The surface that the binder covers on kynurenine formamidase from Paracidovorax citrulli is made of loops from three separate stretches of the chain. Together they present aromatic rings, prolines, small residues and several charged side chains. The binder is a helical minibinder of 67 residues.

Target sequence: MTTPRMLWDISAPVHAGSPVFPGDTPYSQQWCATIGPQCPVNVSALAMSPHVGTHADAPLHYDPQGATIGDVPLDAFIGPCRVIHAIGRGPLVAWEHIAHALGADRPALPQRVLVRTYERMPLDRWDAALAAYAPDTIERLADLGVVLVGIDTASIDPADSKSLDSHQVIRRRGLRVLENLVLDEVPEGDYELIALPLKLTTADASPVRAVLRTPA

Starting binder sequence: SDEELFDLLADFLVRANGMSEEQAREFVDDLAEALGDIDSLADFAAFAFARSRKYPEYSERLEEILA

Here is the predicted structure of the unmutated complex.
Amino acid sequence: MTTPRMLWDISAPVHAGSPVFPGDTPYSQQWCATIGPQCPVNVSALAMSPHVGTHADAPLHYDPQGATIGDVPLDAFIGPCRVIHAIGRGPLVAWEHIAHALGADRPALPQRVLVRTYERMPLDRWDAALAAYAPDTIERLADLGVVLVGIDTASIDPADSKSLDSHQVIRRRGLRVLENLVLDEVPEGDYELIALPLKLTTADASPVRAVLRTPA
Amino acid sequence: SDEELFDLLADFLVRANGMSEEQAREFVDDLAEALGDIDSLADFAAFAFARSRKYPEYSERLEEILA
Repeated sequence: MTTPRMLWDISAPVHAGSPVFPGDTPYSQQWCATIGPQCPVNVSALAMSPHVGTHADAPLHYDPQGATIGDVPLDAFIGPCRVIHAIGRGPLVAWEHIAHALGADRPALPQRVLVRTYERMPLDRWDAALAAYAPDTIERLADLGVVLVGIDTASIDPADSKSLDSHQVIRRRGLRVLENLVLDEVPEGDYELIALPLKLTTADASPVRAVLRTPA
Repeated sequence: SDEELFDLLADFLVRANGMSEEQAREFVDDLAEALGDIDSLADFAAFAFARSRKYPEYSERLEEILA
């Protein structure tokens, strides 16, 4: 008998009321067909910024010469990852806030790191007090072989940042980014991440349905 | 003035994000509290307006308020 693997859906719900960076396109939906006596199907059209809800950024988001989300290799978006709790830490998640999960007495660090900063992620408002990564934290994770970082806030940079210093570390080091993860019920530990972006060949980001499951 | 900045950002949220006037003002008040000072709110507004190609007039209106 095999025990079922645990699965966590770490994705924010997306609907017309979902928070969006002010001025970016909110989610909207139009019904093109609805089930009735003469119609057997529901069909809709959607419009939204690809940065609404849980999403993966492409290099194009922060680099005018960067690859689109449809052109990035997929390997960073699936595989072993560690969830680290830095609950209530901010405004910048510094190395000392995550060092407890990286010691020599721990399993080898996987190539993907997700940081939880909220006890309860605010799903119904855009939080301008969001915790971001300190740029040095990303540098040091990259030195350890990390290829993807994620966070349960809307951005890896502060809300009022003009220079986007952490996105620039991501650009220079060639890492991938997940934002707006929902980690509320996820214990610290190691998991398999599955967070594949859509193959949008001209876009700067993609919504993802991000999940964690127990390692094989 | 500070009130002009609040009003401008709220107006932008009504037009760009489809908020009611009440929702937009509550959002701006919460944002100002979270950022902690009026200069940070102005910086946020400048960034948000510069990103909006659909509503390009807001950057100029902001400069007029801040003059």

All structures and binding outcomes described here come from computation, and none has been measured. Each mutant is made from, and compared with, the working design, meaning the best design so far. Mutations always refer to the binder.

The first mutation, L31S, lies in helix 2. The starting design cannot be placed reliably on the target, so the leucine has no assignable contacts. Predicted binding is improved, and the mutant becomes the working design. The serine only grazes target A128, which hardly explains the gain, although removing a bulky side chain may let the helix settle against this loop.

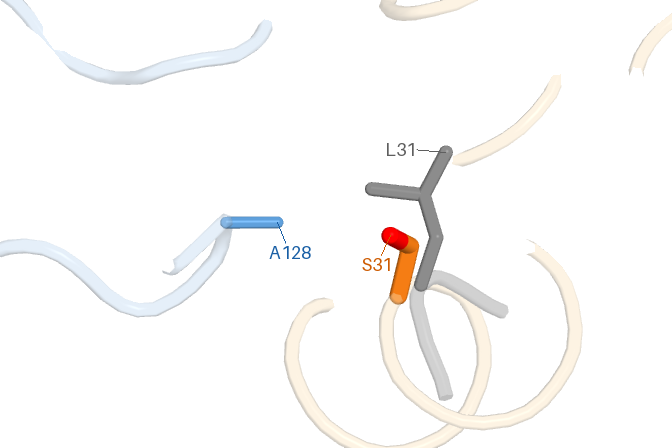
L31S beside target A128, with the old side chain in gray, the new one in orange and target residues in blue. The close-ups each come from a single predicted structure, whose polar contacts are dashed; the discussion ignores those that don't recur across predictions.

In L9F/M19Y/A48S, only the helix 3 alanine starts with a steady contact, against target F21; the leucine in helix 1 and the loop methionine have none. This combination improves predicted binding, and all three mutations are kept. S48 rests against target P22, F9 brushes the same proline, and Y19 makes no lasting contact. Elsewhere, binder N17 gains a hydrogen bond to the backbone of target D24, binder S40 gains one to target D160, and binder F44 meets target A128. The binder appears to have reseated, but no single mutation can be credited.

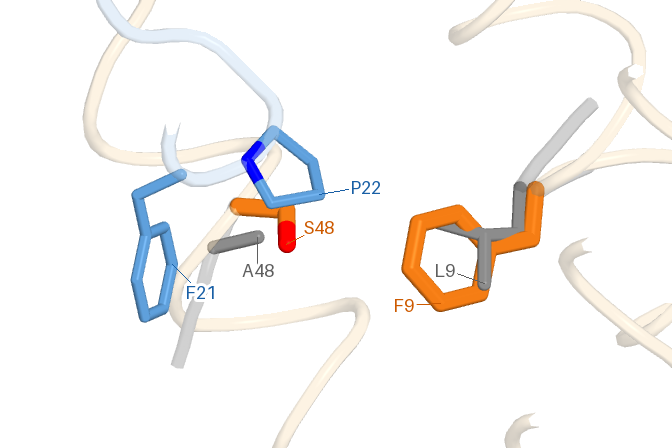
A48S and L9F with target F21 and P22.

Y19W enlarges the loop aromatic, which has no consistent partner on the target. Predicted binding is greatly reduced, and the tyrosine stays. The tryptophan finds no partner either, yet binder N17 loses its bond to target D24 and binder F27 leaves target W126. The effect is probably indirect, with the larger ring disturbing how the neighboring helices are presented.

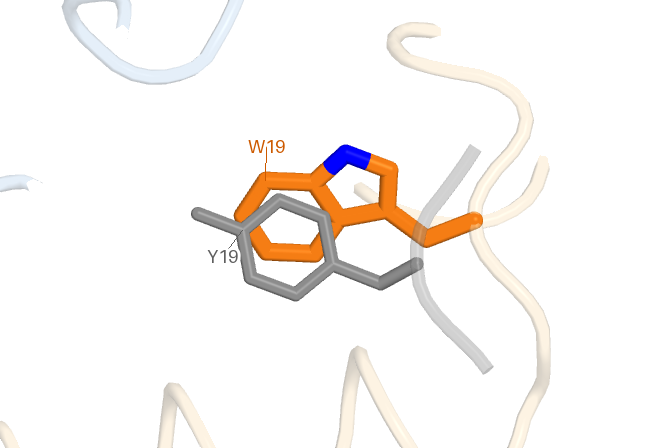
Y19W, with no target residue near enough to be drawn.

S40K replaces a helix 3 serine that touches and hydrogen-bonds to target D160. Predicted binding is essentially unchanged, so the serine remains. The lysine still lies against D160 but forms neither a hydrogen bond nor a salt bridge. Either the serine's bond contributes little, or general attraction between the opposite charges offsets its loss.

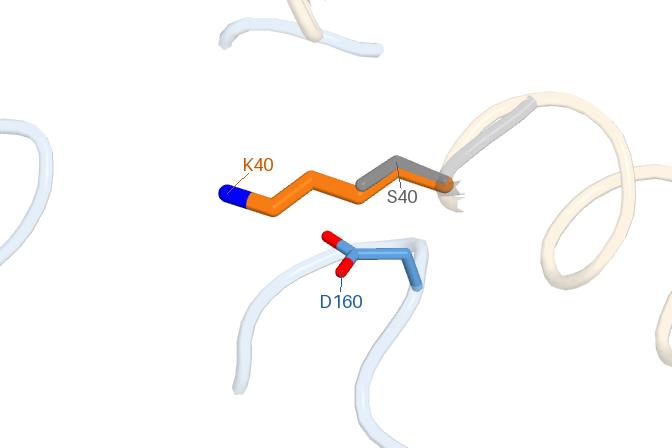
S40K next to target D160.

Further along helix 3, F47K exchanges a ring that contacts target F21, D160, S161 and K162 for a flexible, charged chain. A slight improvement in predicted binding makes this the working design. The lysine retains contact with F21 and S161 and hydrogen-bonds to the backbone of target P158, A159 and S161. Backbone carbonyls suit an ammonium group, though the cost of stripping away its water may limit the benefit.

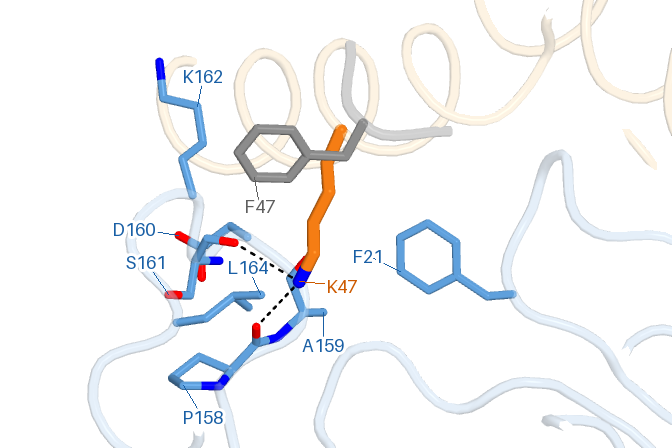
F47K among target F21, P158, A159, D160, S161 and K162.

K47L then replaces that lysine, with its backbone hydrogen bonds, by a branched hydrocarbon. Predicted binding is improved, and the leucine is carried forward. It sits against target F21, D160 and K162, while binder R51 recovers a contact with target G23 that was lost with the lysine. Taken together, the three variants suggest that a medium-sized nonpolar chain fits more comfortably than a rigid ring and avoids the cost of partly burying a charge.

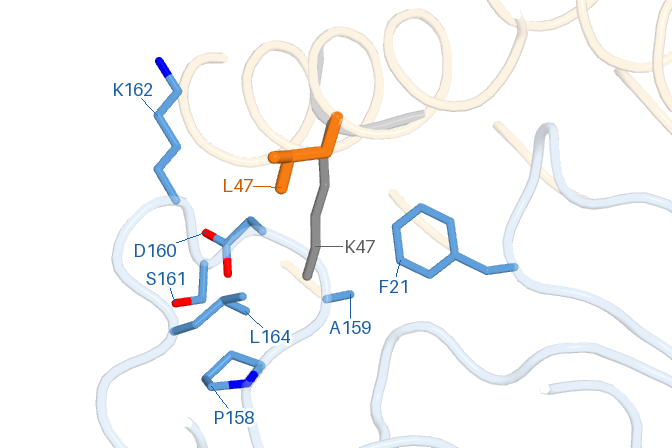
K47L with target F21 and the loop residues P158 to K162.

S52N alters a loop serine that only skims target G23. It leaves predicted binding about the same and is not adopted. The asparagine presses against G23 and hydrogen-bonds to its backbone, but binder R51 loses its contact with that glycine, so one interaction may simply replace another.

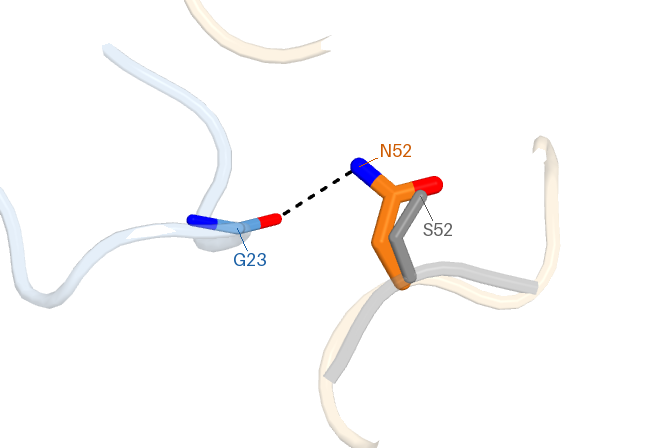
S52N near target G23.

In helix 2, L35K puts a positive charge where leucine rests on target D160. Predicted binding is reduced, and the leucine is retained. The lysine does form a salt bridge with D160 and a hydrogen bond to the backbone of target A128. However, binder A34 parts from A128 and binder L47 from target F21. The new polar bonds probably fail to repay the lost packing and the cost of desolvating the charges.

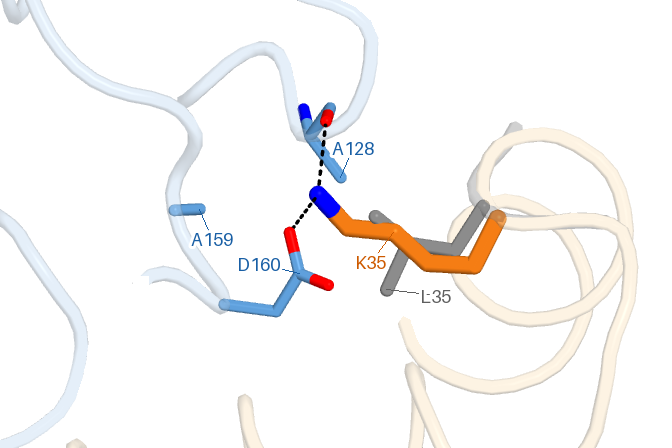
L35K with target A128, A159 and D160.

L35G removes the same side chain from its place against target D160 altogether. Here predicted binding is slightly reduced, and the working design stands. Glycine makes no stable contact, and the binder loses some packing at target A128 and A129 while gaining some at P22 and D160. The leucine seems to make a modest contribution, and its absence is tolerated better than a lysine.

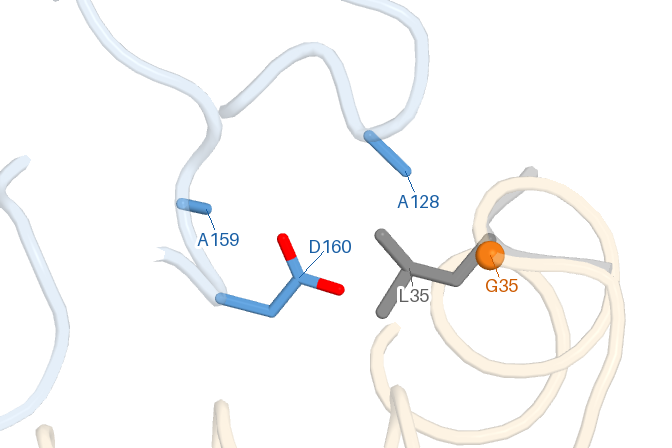
L35G with target A128, A159 and D160.

N17L substitutes a nonpolar residue of similar size for the helix 1 asparagine that hydrogen-bonds to the backbone of target G23 and D24. The result is a large reduction in predicted binding, and the mutant is set aside. Leucine reaches target V20 and P22 but cannot make the amide's bonds. These directional bonds probably fix the binder's position on the loop in a way that nonpolar contact cannot.

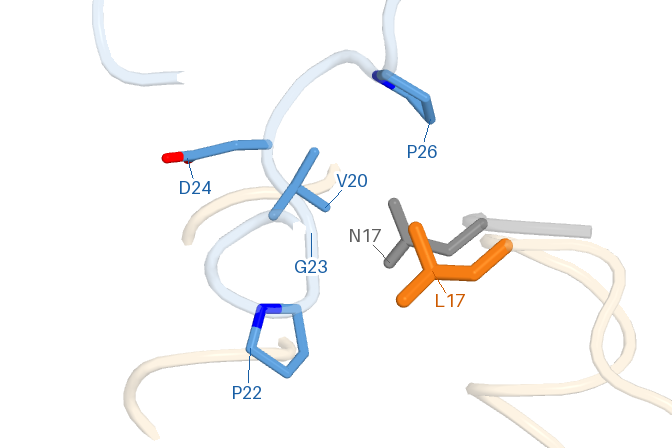
N17L beside target V20, P22, G23, D24 and P26.

D2E lengthens an acidic residue at the start of helix 1 that has no regular contact with the target. Predicted binding shows no real change, and the aspartate stays. The glutamate is likewise uninvolved, as expected of a conservative change outside the interface. A salt bridge appears between binder D30 and target R125 without evident benefit.

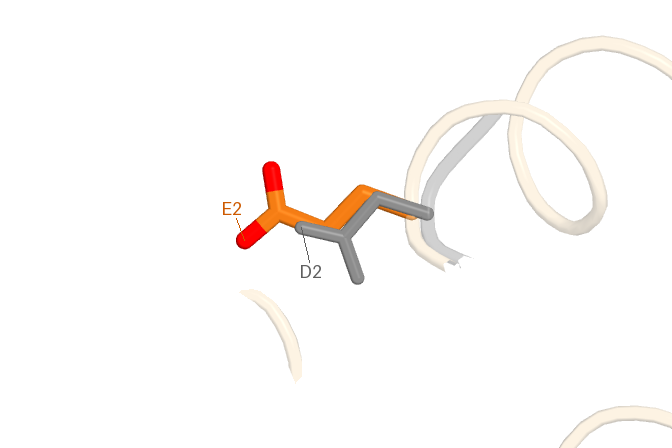
D2E, with no target residue close enough to show.

F44H changes a helix 3 ring that touches all three target stretches, through F21, P22, W126, A128 and A159. The mutation reduces predicted binding and is not kept. Histidine preserves most of these contacts and adds hydrogen bonds to W126 and the backbone of A159, but it loses A128, and binder A34 comes away from target A128 and A129. This largely nonpolar site apparently prefers the larger, more hydrophobic ring.

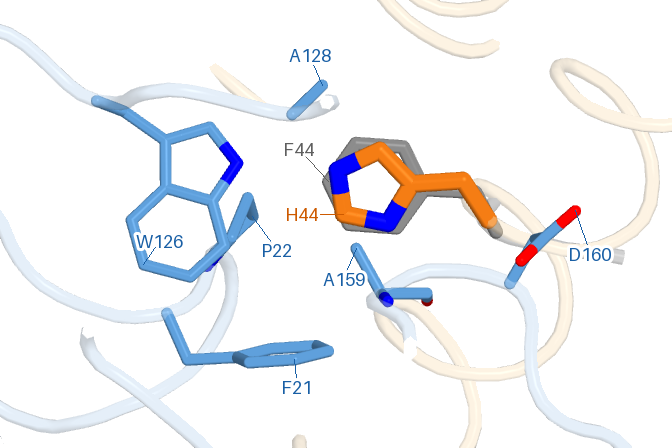
F44H surrounded by target F21, P22, W126, A128, A159 and D160.

F12N/L47Q/S48V alters a phenylalanine lying on target P22 and G23, a leucine against target F21, D160 and K162, and a serine on P22. Predicted binding is sharply reduced, and none of the three is adopted. N12 has no steady contact and Q47 only glancing ones, although V48 meets both F21 and P22. Binder N17 also loses its bond to target D24. Making two hydrophobic contacts polar is a plausible cause, but the individual effects cannot be separated.

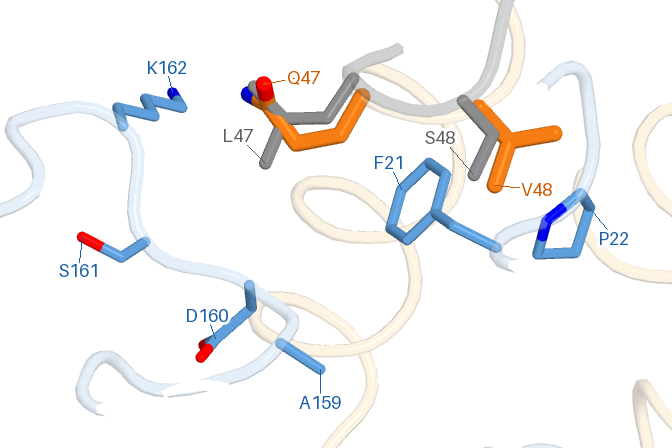
L47Q and S48V with target F21, P22 and A159 to K162.

L13G/S48I/S52L replaces a helix 1 leucine and a helix 3 serine that both touch target P22, along with the loop serine that skims target G23. Predicted binding is again greatly reduced, leaving the working design as it was. G13 loses the proline, I48 contacts target F21 and P22, and L52 remains marginal. The bond from binder N17 to target D24 and the contact of binder F27 with target W126 both disappear. A gap at position 13 or crowding at position 48 could be responsible, though neither is tested alone.

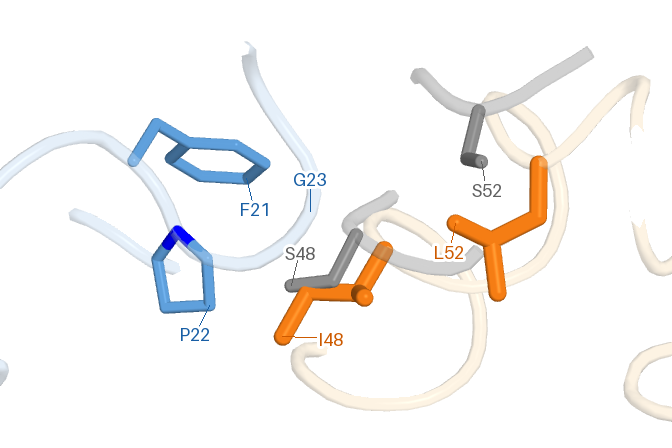
S48I and S52L with target F21, P22 and G23.

A34G removes a helix 2 methyl group that sits against target A128 and A129. Predicted binding is practically unchanged, and the alanine is kept. Glycine just reaches A129, while binder L35 shifts from target D160 to A128, which may compensate.

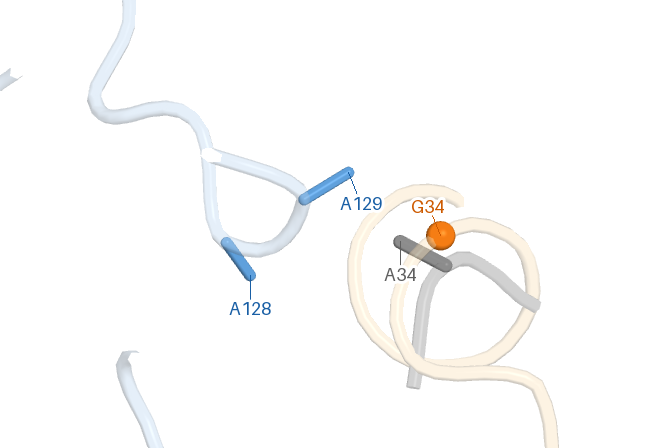
A34G beside target A128 and A129.

The best design overall carries L9F/M19Y/L31S/F47L/A48S. Its predicted binding is greatly improved over the start, and its interface is modelled with moderate confidence.

Final binder sequence: SDEELFDLFADFLVRANGYSEEQAREFVDDSAEALGDIDSLADFAALSFARSRKYPEYSERLEEILA

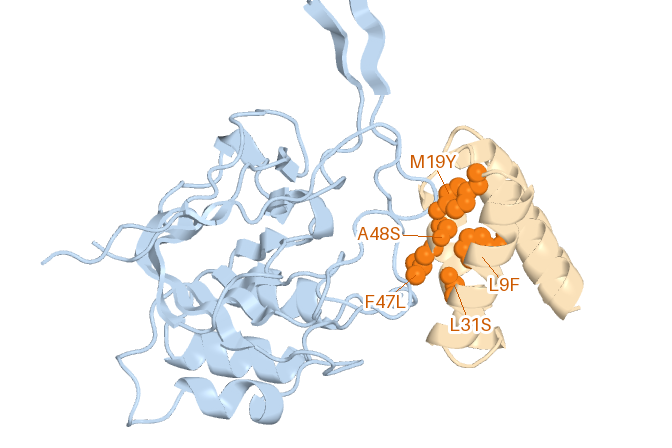
The final complex, with the target in pale blue, the binder in pale orange and the side chains that differ from the start as orange spheres.

The predictions favor a binder that surrounds target F21 and P22 with nonpolar side chains and hydrogen-bonds to the adjacent backbone. The clearest preferences are for asparagine at binder position 17, bonding to target G23 and D24, phenylalanine at 44, spanning the three stretches, and leucine at 47 and, more modestly, at 35. Binder F12, L13 and a small residue at 48 also enclose the proline, though their support comes only from combined mutations. Binder F27 against target W126, and the salt bridges from binder R51 to target D24 and binder D43 to target K162, appear in the model but are untested. Positions 2, 34, 40 and 52 tolerate the single substitutions tried. The predictions argue against tryptophan at 19, against losing the amide at 17, and against trading nonpolar packing at 35, 44 or 47 for polar side chains, even ones that add hydrogen bonds or a salt bridge.